Q: The target is an N-acetylneuraminic acid synthase N-terminal domain-containing protein from bacteria.

Target sequence: MNTVLIAELGENHYGRWDVCRGMVTEAAANGATIAKFQTYTANQFGPDHEWFDWFRGVEMPEDVHFEMQQLCGELGITFLSSTFTRRSTDFLVDRMGLTALKLASSRVVDFDLLEHVNDRAGQVDTVYLSTGGATIQEIQRAVECLGSIDNLSLLHCTSQYPTEDPNVNLLAIRAMQNAFPDIPIGYSDHSRGTEACLAAVALGATVLEKHFTYHTRMPGDDHEGALTPETLAQLVGQITRLETMLGREEKIPMADEKKALTQLRGKMLEVDFNP

Starting minibinder sequence: LRVFRSAEALREELFRRLKETGVAIGDEEEWREFLAELDYDELLKIARGFAPAFYEEMKRAAQ

Predicted starting complex, target first:
Amino acid sequence: MNTVLIAELGENHYGRWDVCRGMVTEAAANGATIAKFQTYTANQFGPDHEWFDWFRGVEMPEDVHFEMQQLCGELGITFLSSTFTRRSTDFLVDRMGLTALKLASSRVVDFDLLEHVNDRAGQVDTVYLSTGGATIQEIQRAVECLGSIDNLSLLHCTSQYPTEDPNVNLLAIRAMQNAFPDIPIGYSDHSRGTEACLAAVALGATVLEKHFTYHTRMPGDDHEGALTPETLAQLVGQITRLETMLGREEKIPMADEKKALTQLRGKMLEVDFNP
Amino acid sequence: LRVFRSAEALREELFRRLKETGVAIGDEEEWREFLAELDYDELLKIARGFAPAFYEEMKRAAQ
């Protein structure tokens, strides 16, 4: 499979690190390219935030980041995390040695953060930027802020959880490809099922991101639109087959069909229609 | 792994184990409602992912 498939664990571990290890293990076993986390603290949202107690319970401690990085290395899956602040960026880059970062849709117009990431281009060679809620003009400015990053990908995203079918807007992938012809375009999916992901690959998406869970009906906002171990494996198989079927952007005869056409393209005889 | 005689028996023990370990962060009633909808095999999958020590106990008891 050539498509990069990011399994977003997010907060679906519920702050249980034994659960988190199991999720990484299942993501790796079922064909994800990347296991992704979110690097924040509740204090960064502030003690008066409505969701402060939730964030306090699910925030990933620094030592757990190193544990998950080691586990990803052992399992042959790439460790990735979203950065939300300059401090989180410095932790991921300087202390963990990451060469790739994710920037969430909530950060697409956080130009000070984007410039901070760009200043790290000597080590950070890869950035995945989700673009939910952004206009083309806002994305253009974000791209300019990240101008020193060698491998930038922009992910089309609709920040509705789950995303209703009319709001998926998959053709935005093509609009972004036209606006940014030199930048790979991906898709970050929050819709139910796997159809949008598979269709995004057919539209030329090279990166997919989708939440991961053990069960889509589990309590919380990020399970209904998530992959399970079973649907992750299914999607990987479908993408692998699709990549084989895409071929080249050339309308040419295939070698294996020419023999059949030689037999069928001969002159037809003008004989009785109703023998 | 048919250590419990019914899905109801497994569900009650699994819920107790999940509470002890803090998995049910947030609304306890949401977790009860979620588990109530699950059959025996679905409950085993949740146990494997969210209560691995309990799942290993079940495996040993089935030997």

A: None of these binders has been made or tested, so all structures and binding outcomes are predictions.

Q: Is p.Val23Glu, in a binder loop, predicted to strengthen or weaken binding?

A: Neither; predicted binding stays about the same. Val23 rests against the target's Arg16, whereas glutamate finds no steady partner, despite its complementary charge. The binder's Ile25 also loses contact with the target's Trp54 and Gly57. The starting design remains the running best.

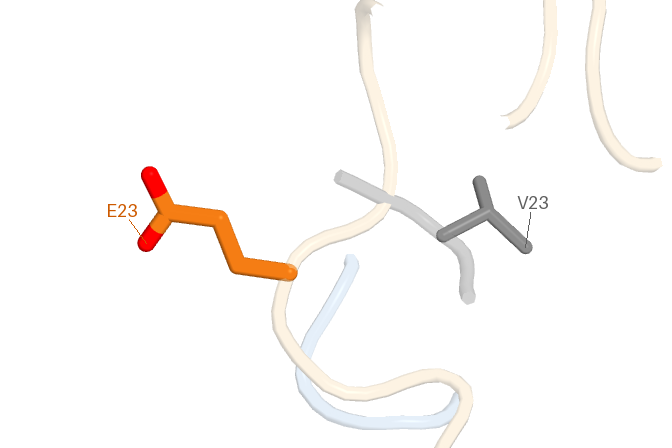
In this view of p.Val23Glu, the old side chain is gray and overlaid on the new pose, the new one is orange, and target residues, otherwise blue, are too distant to appear. In every panel, a dashed line is a polar contact in that particular model; the text goes by what most predictions agree on, which may be fewer bonds.

Q: Tell me whether p.Phe50Val, in the binder's third helix, affects binding.

A: It seems to: predicted binding improves greatly. Phe50 touches the target's Tyr14, Val19, Tyr214 and Met218, while valine keeps only Met218. The binder's Ile46 replaces its Leu38 against the target's His215, and its Ile25 loses its contacts. The bulky ring may have kept the helix from settling well. The change enters the running best.

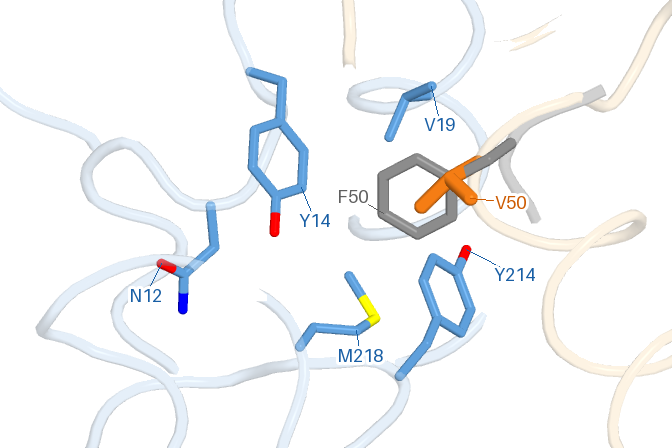
The p.Phe50Val site is shown with the target's Tyr14, Val19, Tyr214 and Met218.

Q: Would p.Gly22Gln, in the loop after the binder's first helix, be considered affinity-maturing?

A: No, it is predicted to erode affinity. Glycine has no steady target contact, and glutamine only grazes the target's Tyr14 and Arg16. Glycine allows backbone angles that strain other residues, which this loop may need.

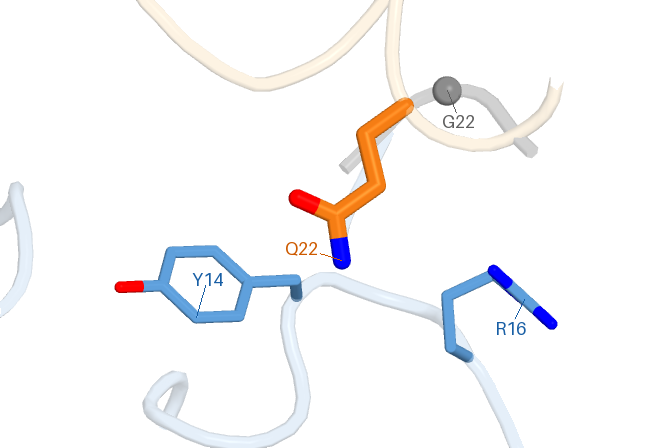
The target's Tyr14 and Arg16 appear beside p.Gly22Gln.

Q: Predict the direction in which p.Glu30Ile, in the binder's second helix, shifts affinity.

A: Downward; affinity is expected to drop. Both side chains lie against the target's Pro219, and the binder's Val50 gains a contact with the target's Val19, so the contacts don't explain the loss.

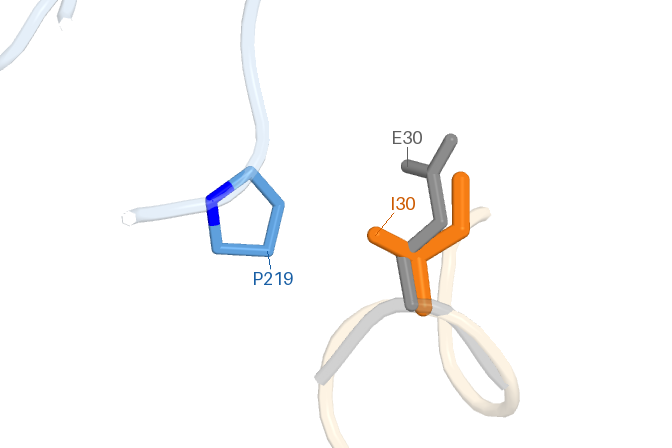
Here p.Glu30Ile is drawn with the target's Pro219.

Q: Rank p.Ile46Asn, in the binder's third helix, against the running best.

A: The running best is predicted to bind far more strongly. Asparagine still meets the target's His215, but the binder's Val50 leaves the target's Met218. New contacts don't compensate: the binder's Arg48 touches the target's Tyr214 and forms a salt bridge with its Glu230, and the binder's Pro52 reaches the target's Val19. A polar amide is probably a poor substitute for isoleucine's hydrophobic surface.

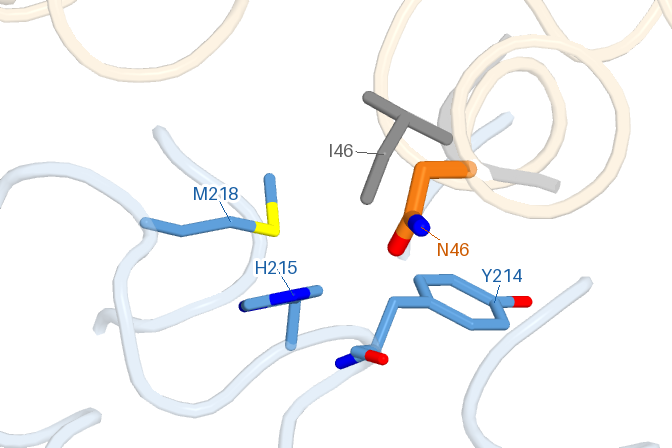
The p.Ile46Asn close-up includes the target's Tyr214, His215 and Met218.

Q: Would p.Ile25Ser, in the binder's loop, make a stronger or a weaker candidate?

A: Stronger, by prediction. Ile25 has no steady target contact in the running best, and neither does serine, so the contacts offer no explanation. A small polar residue may simply suit a loop position with nothing on the target to pack against. Ser25 is carried forward with Val50.

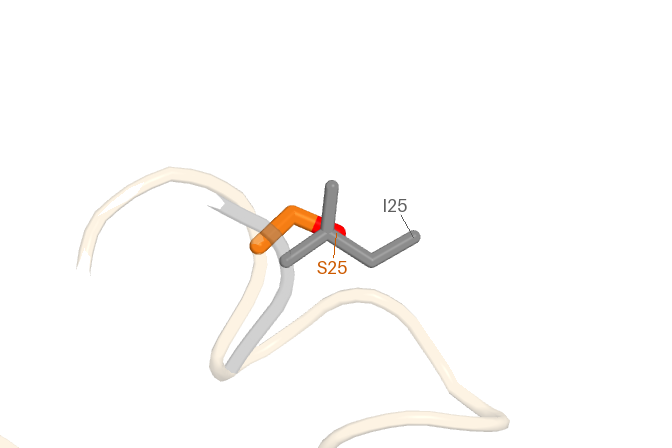
The p.Ile25Ser site has no target residue near enough to draw.

Q: Is p.Pro52Arg, in the binder's fourth helix, predicted to strengthen or weaken binding?

A: It is predicted to weaken it sharply. Proline sits against the target's Asp18, whereas arginine merely brushes the target's Gly22. The binder's Val50 moves from the target's Met218 to Val19, and the binder's Ile46 picks up Met218. Proline's rigid ring may help set the angle between the helices.

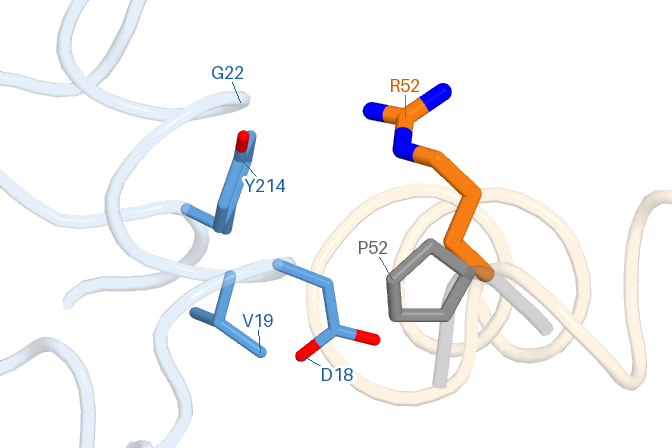
The target's Asp18, Val19, Gly22 and Tyr214 are shown around p.Pro52Arg.

Q: Does p.Phe34Tyr, in the binder's second helix, affect binding?

A: It seems to: modelled binding weakens. Tyrosine keeps phenylalanine's contacts with the target's His215, Arg217, Met218 and Pro219, and adds a hydrogen bond to His215. That bond may not repay the cost of stripping water from the hydroxyl and fitting it in.

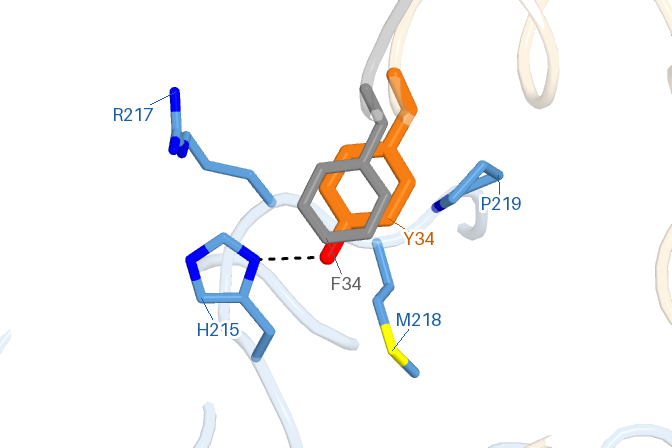
This view shows p.Phe34Tyr with the target's His215, Arg217, Met218 and Pro219.

Q: Would p.Glu30Gln count as affinity-maturing?

A: No, predicted affinity stays flat. Glutamine keeps the contact with the target's Pro219, and the binder's Pro52 gains one with the target's Val19. The charge thus seems dispensable, and isoleucine perhaps suffers from being branched or nonpolar. The running best keeps Glu30.

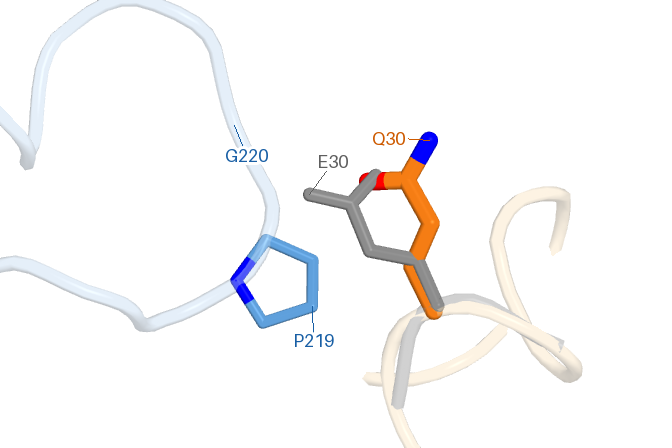
The target's Pro219 and Gly220 accompany p.Glu30Gln.

Q: Which way does p.Pro52Asn shift affinity?

A: Steeply downward, according to the prediction. The contact with the target's Asp18 disappears, asparagine finds no steady partner, and the binder's Ile46 and Val50 rearrange just as they do with arginine. Such similar results from two different replacements suggest that losing proline is what matters.

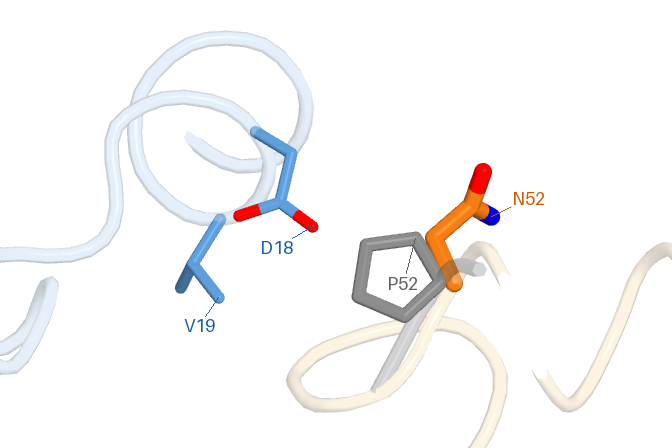
The p.Pro52Asn site appears with the target's Asp18 and Val19.

Q: Which binds more strongly, the running best or a variant with p.Trp31Phe in its second helix?

A: The running best, by a wide predicted margin. Trp31 spans the target's Tyr14, Met218 and Pro219. With phenylalanine, the binder cannot be placed reliably, so its contacts are unknown. The smaller ring plausibly bridges these two target loops less well.

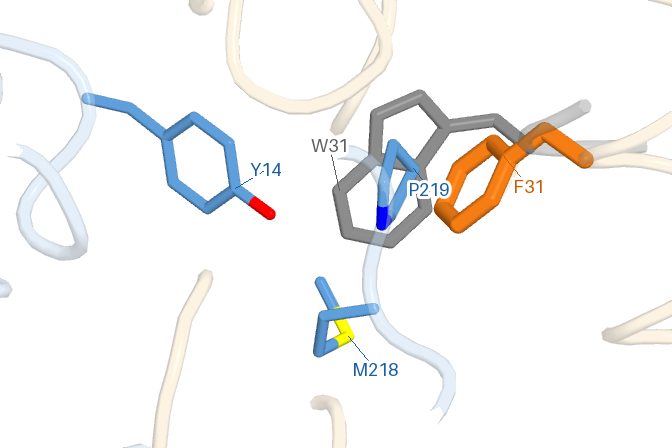
Here p.Trp31Phe is shown with the target's Tyr14, Met218 and Pro219.

Q: Would p.Val23Leu give a stronger or a weaker candidate?

A: Weaker, the prediction suggests. In the running best, Val23 touches the target's Tyr14 and Arg16, and leucine touches the same pair. The contacts leave the difference unexplained, though leucine's shape may fit less comfortably.

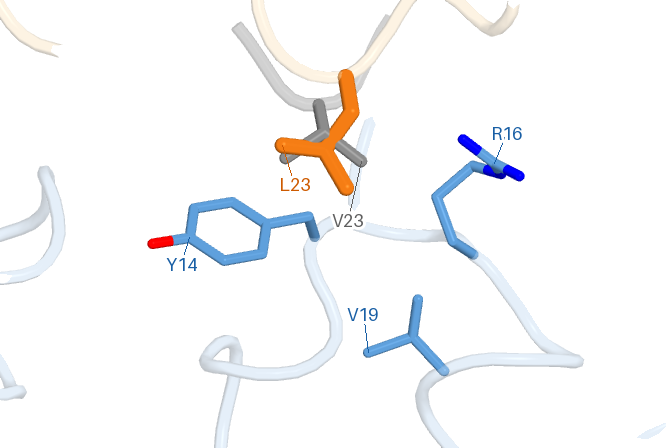
The p.Val23Leu close-up includes the target's Tyr14 and Arg16.

Q: Is p.Gly49Ile, in the binder's third helix, expected to strengthen or weaken binding?

A: It is expected to weaken it greatly. Gly49 lightly touches the target's Val19 and Tyr214, and the isoleucine variant has no dependable bound arrangement. The helix probably passes too close to the target here to accommodate a bulky side chain.

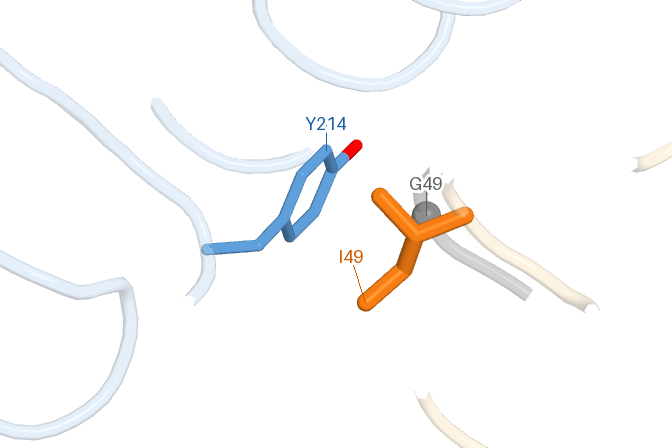
The target's Tyr214 is drawn beside p.Gly49Ile.

Q: Tell me whether p.Trp31Ser affects binding.

A: It seems to: predicted binding becomes much weaker. As with phenylalanine, the binder's position is uncertain. A small polar serine presumably cannot replace the broad surface that tryptophan offers the target's Tyr14, Met218 and Pro219.

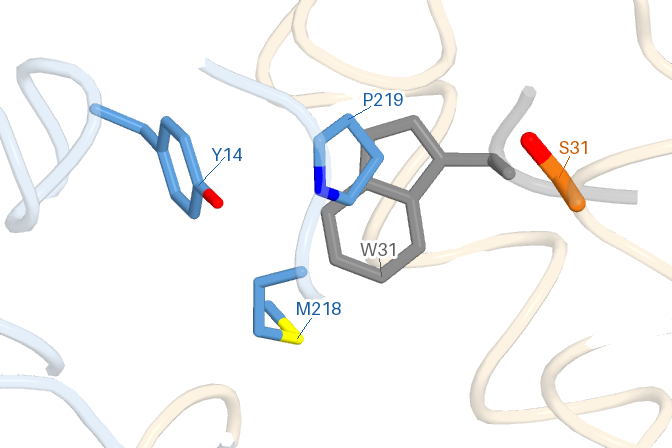
This view places p.Trp31Ser among the target's Tyr14, Met218 and Pro219.

Q: Would p.Asp27Met, in the binder's loop, be considered affinity-maturing?

A: Yes, it is predicted to mature affinity. Aspartate only skims the target's Pro219, while methionine lies against Tyr14, Trp54 and Pro219. A long, flexible, nonpolar side chain likely suits these rings better than a short, charged one. Met27 joins Ser25 and Val50 in the running best.

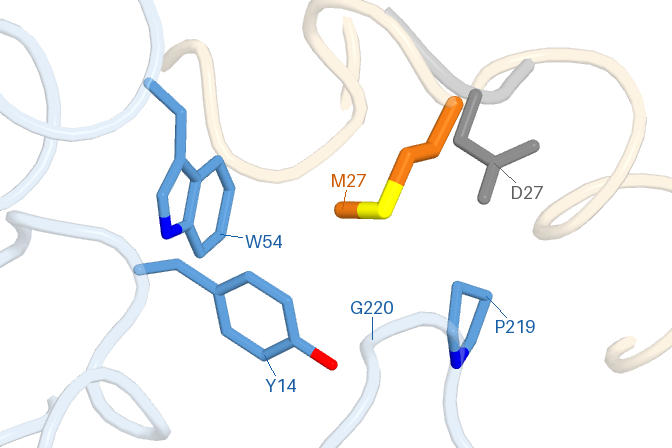
The p.Asp27Met site is shown with the target's Tyr14, Trp54, Pro219 and Gly220.

Q: With Met27 in place, predict the direction in which p.Trp31Phe shifts affinity.

A: Downward; computed affinity drops, though less severely than in the earlier trial. Phenylalanine holds the target's Tyr14 and Pro219 but loses Met218, while the binder's Val50 gains the target's Val19. Met27 may cushion the loss by gripping the same patch, but tryptophan stays.

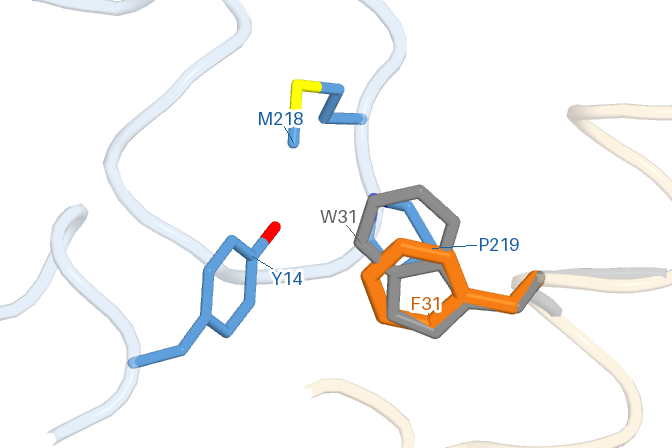
The target's Tyr14, Met218 and Pro219 surround p.Trp31Phe in the binder carrying Met27.

Q: Which design ranks best overall?

A: The one carrying p.Ile25Ser + p.Asp27Met + p.Phe50Val. It is predicted to bind far better than the start, and its interface is modelled with confidence.

Its sequence: LRVFRSAEALREELFRRLKETGVASGMEEEWREFLAELDYDELLKIARGVAPAFYEEMKRAAQ

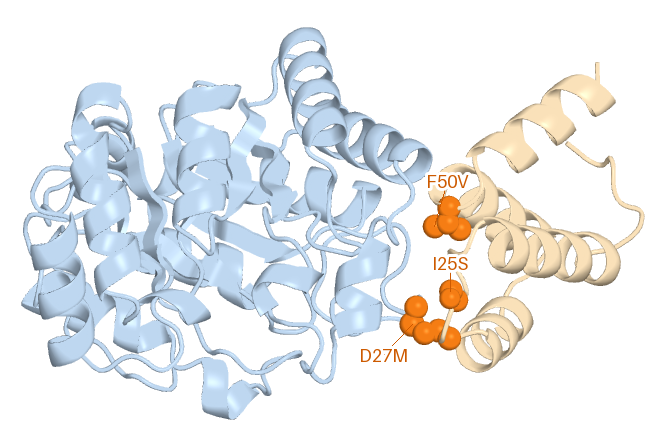
The whole final complex shows the target in pale blue and the binder in pale orange, with side chains that differ from the start as orange spheres.

Q: What does this target want from a binder?

A: The predictions favor closely fitted, mostly nonpolar packing on two target loops, one bearing Tyr14 and Arg16, the other running from His215 to Pro219. The binder's Trp31 and Phe34 supply the aromatic center, and a flexible, hydrophobic Met27 extends it to the target's Trp54. Around them, the binder does best with hydrophobic Ile46, compact Val50, glycine at 22 and 49, and proline at 52.

At the edges, the binder's Thr21 and Val23 meet the target's Arg16, and the binder's Glu37 forms a salt bridge with the target's Arg217, though no trial varies Thr21 or Glu37. Binder position 30 accepts glutamate or glutamine, and position 25 prefers serine to isoleucine.

The predictions argue against shrinking the binder's Trp31, adding a hydroxyl at 34, putting bulk at 22, 49 or 50, or replacing Pro52. They also disfavor leucine at 23, isoleucine at 30 and asparagine at 46. How well a side chain fits appears to matter more than how many target residues it touches.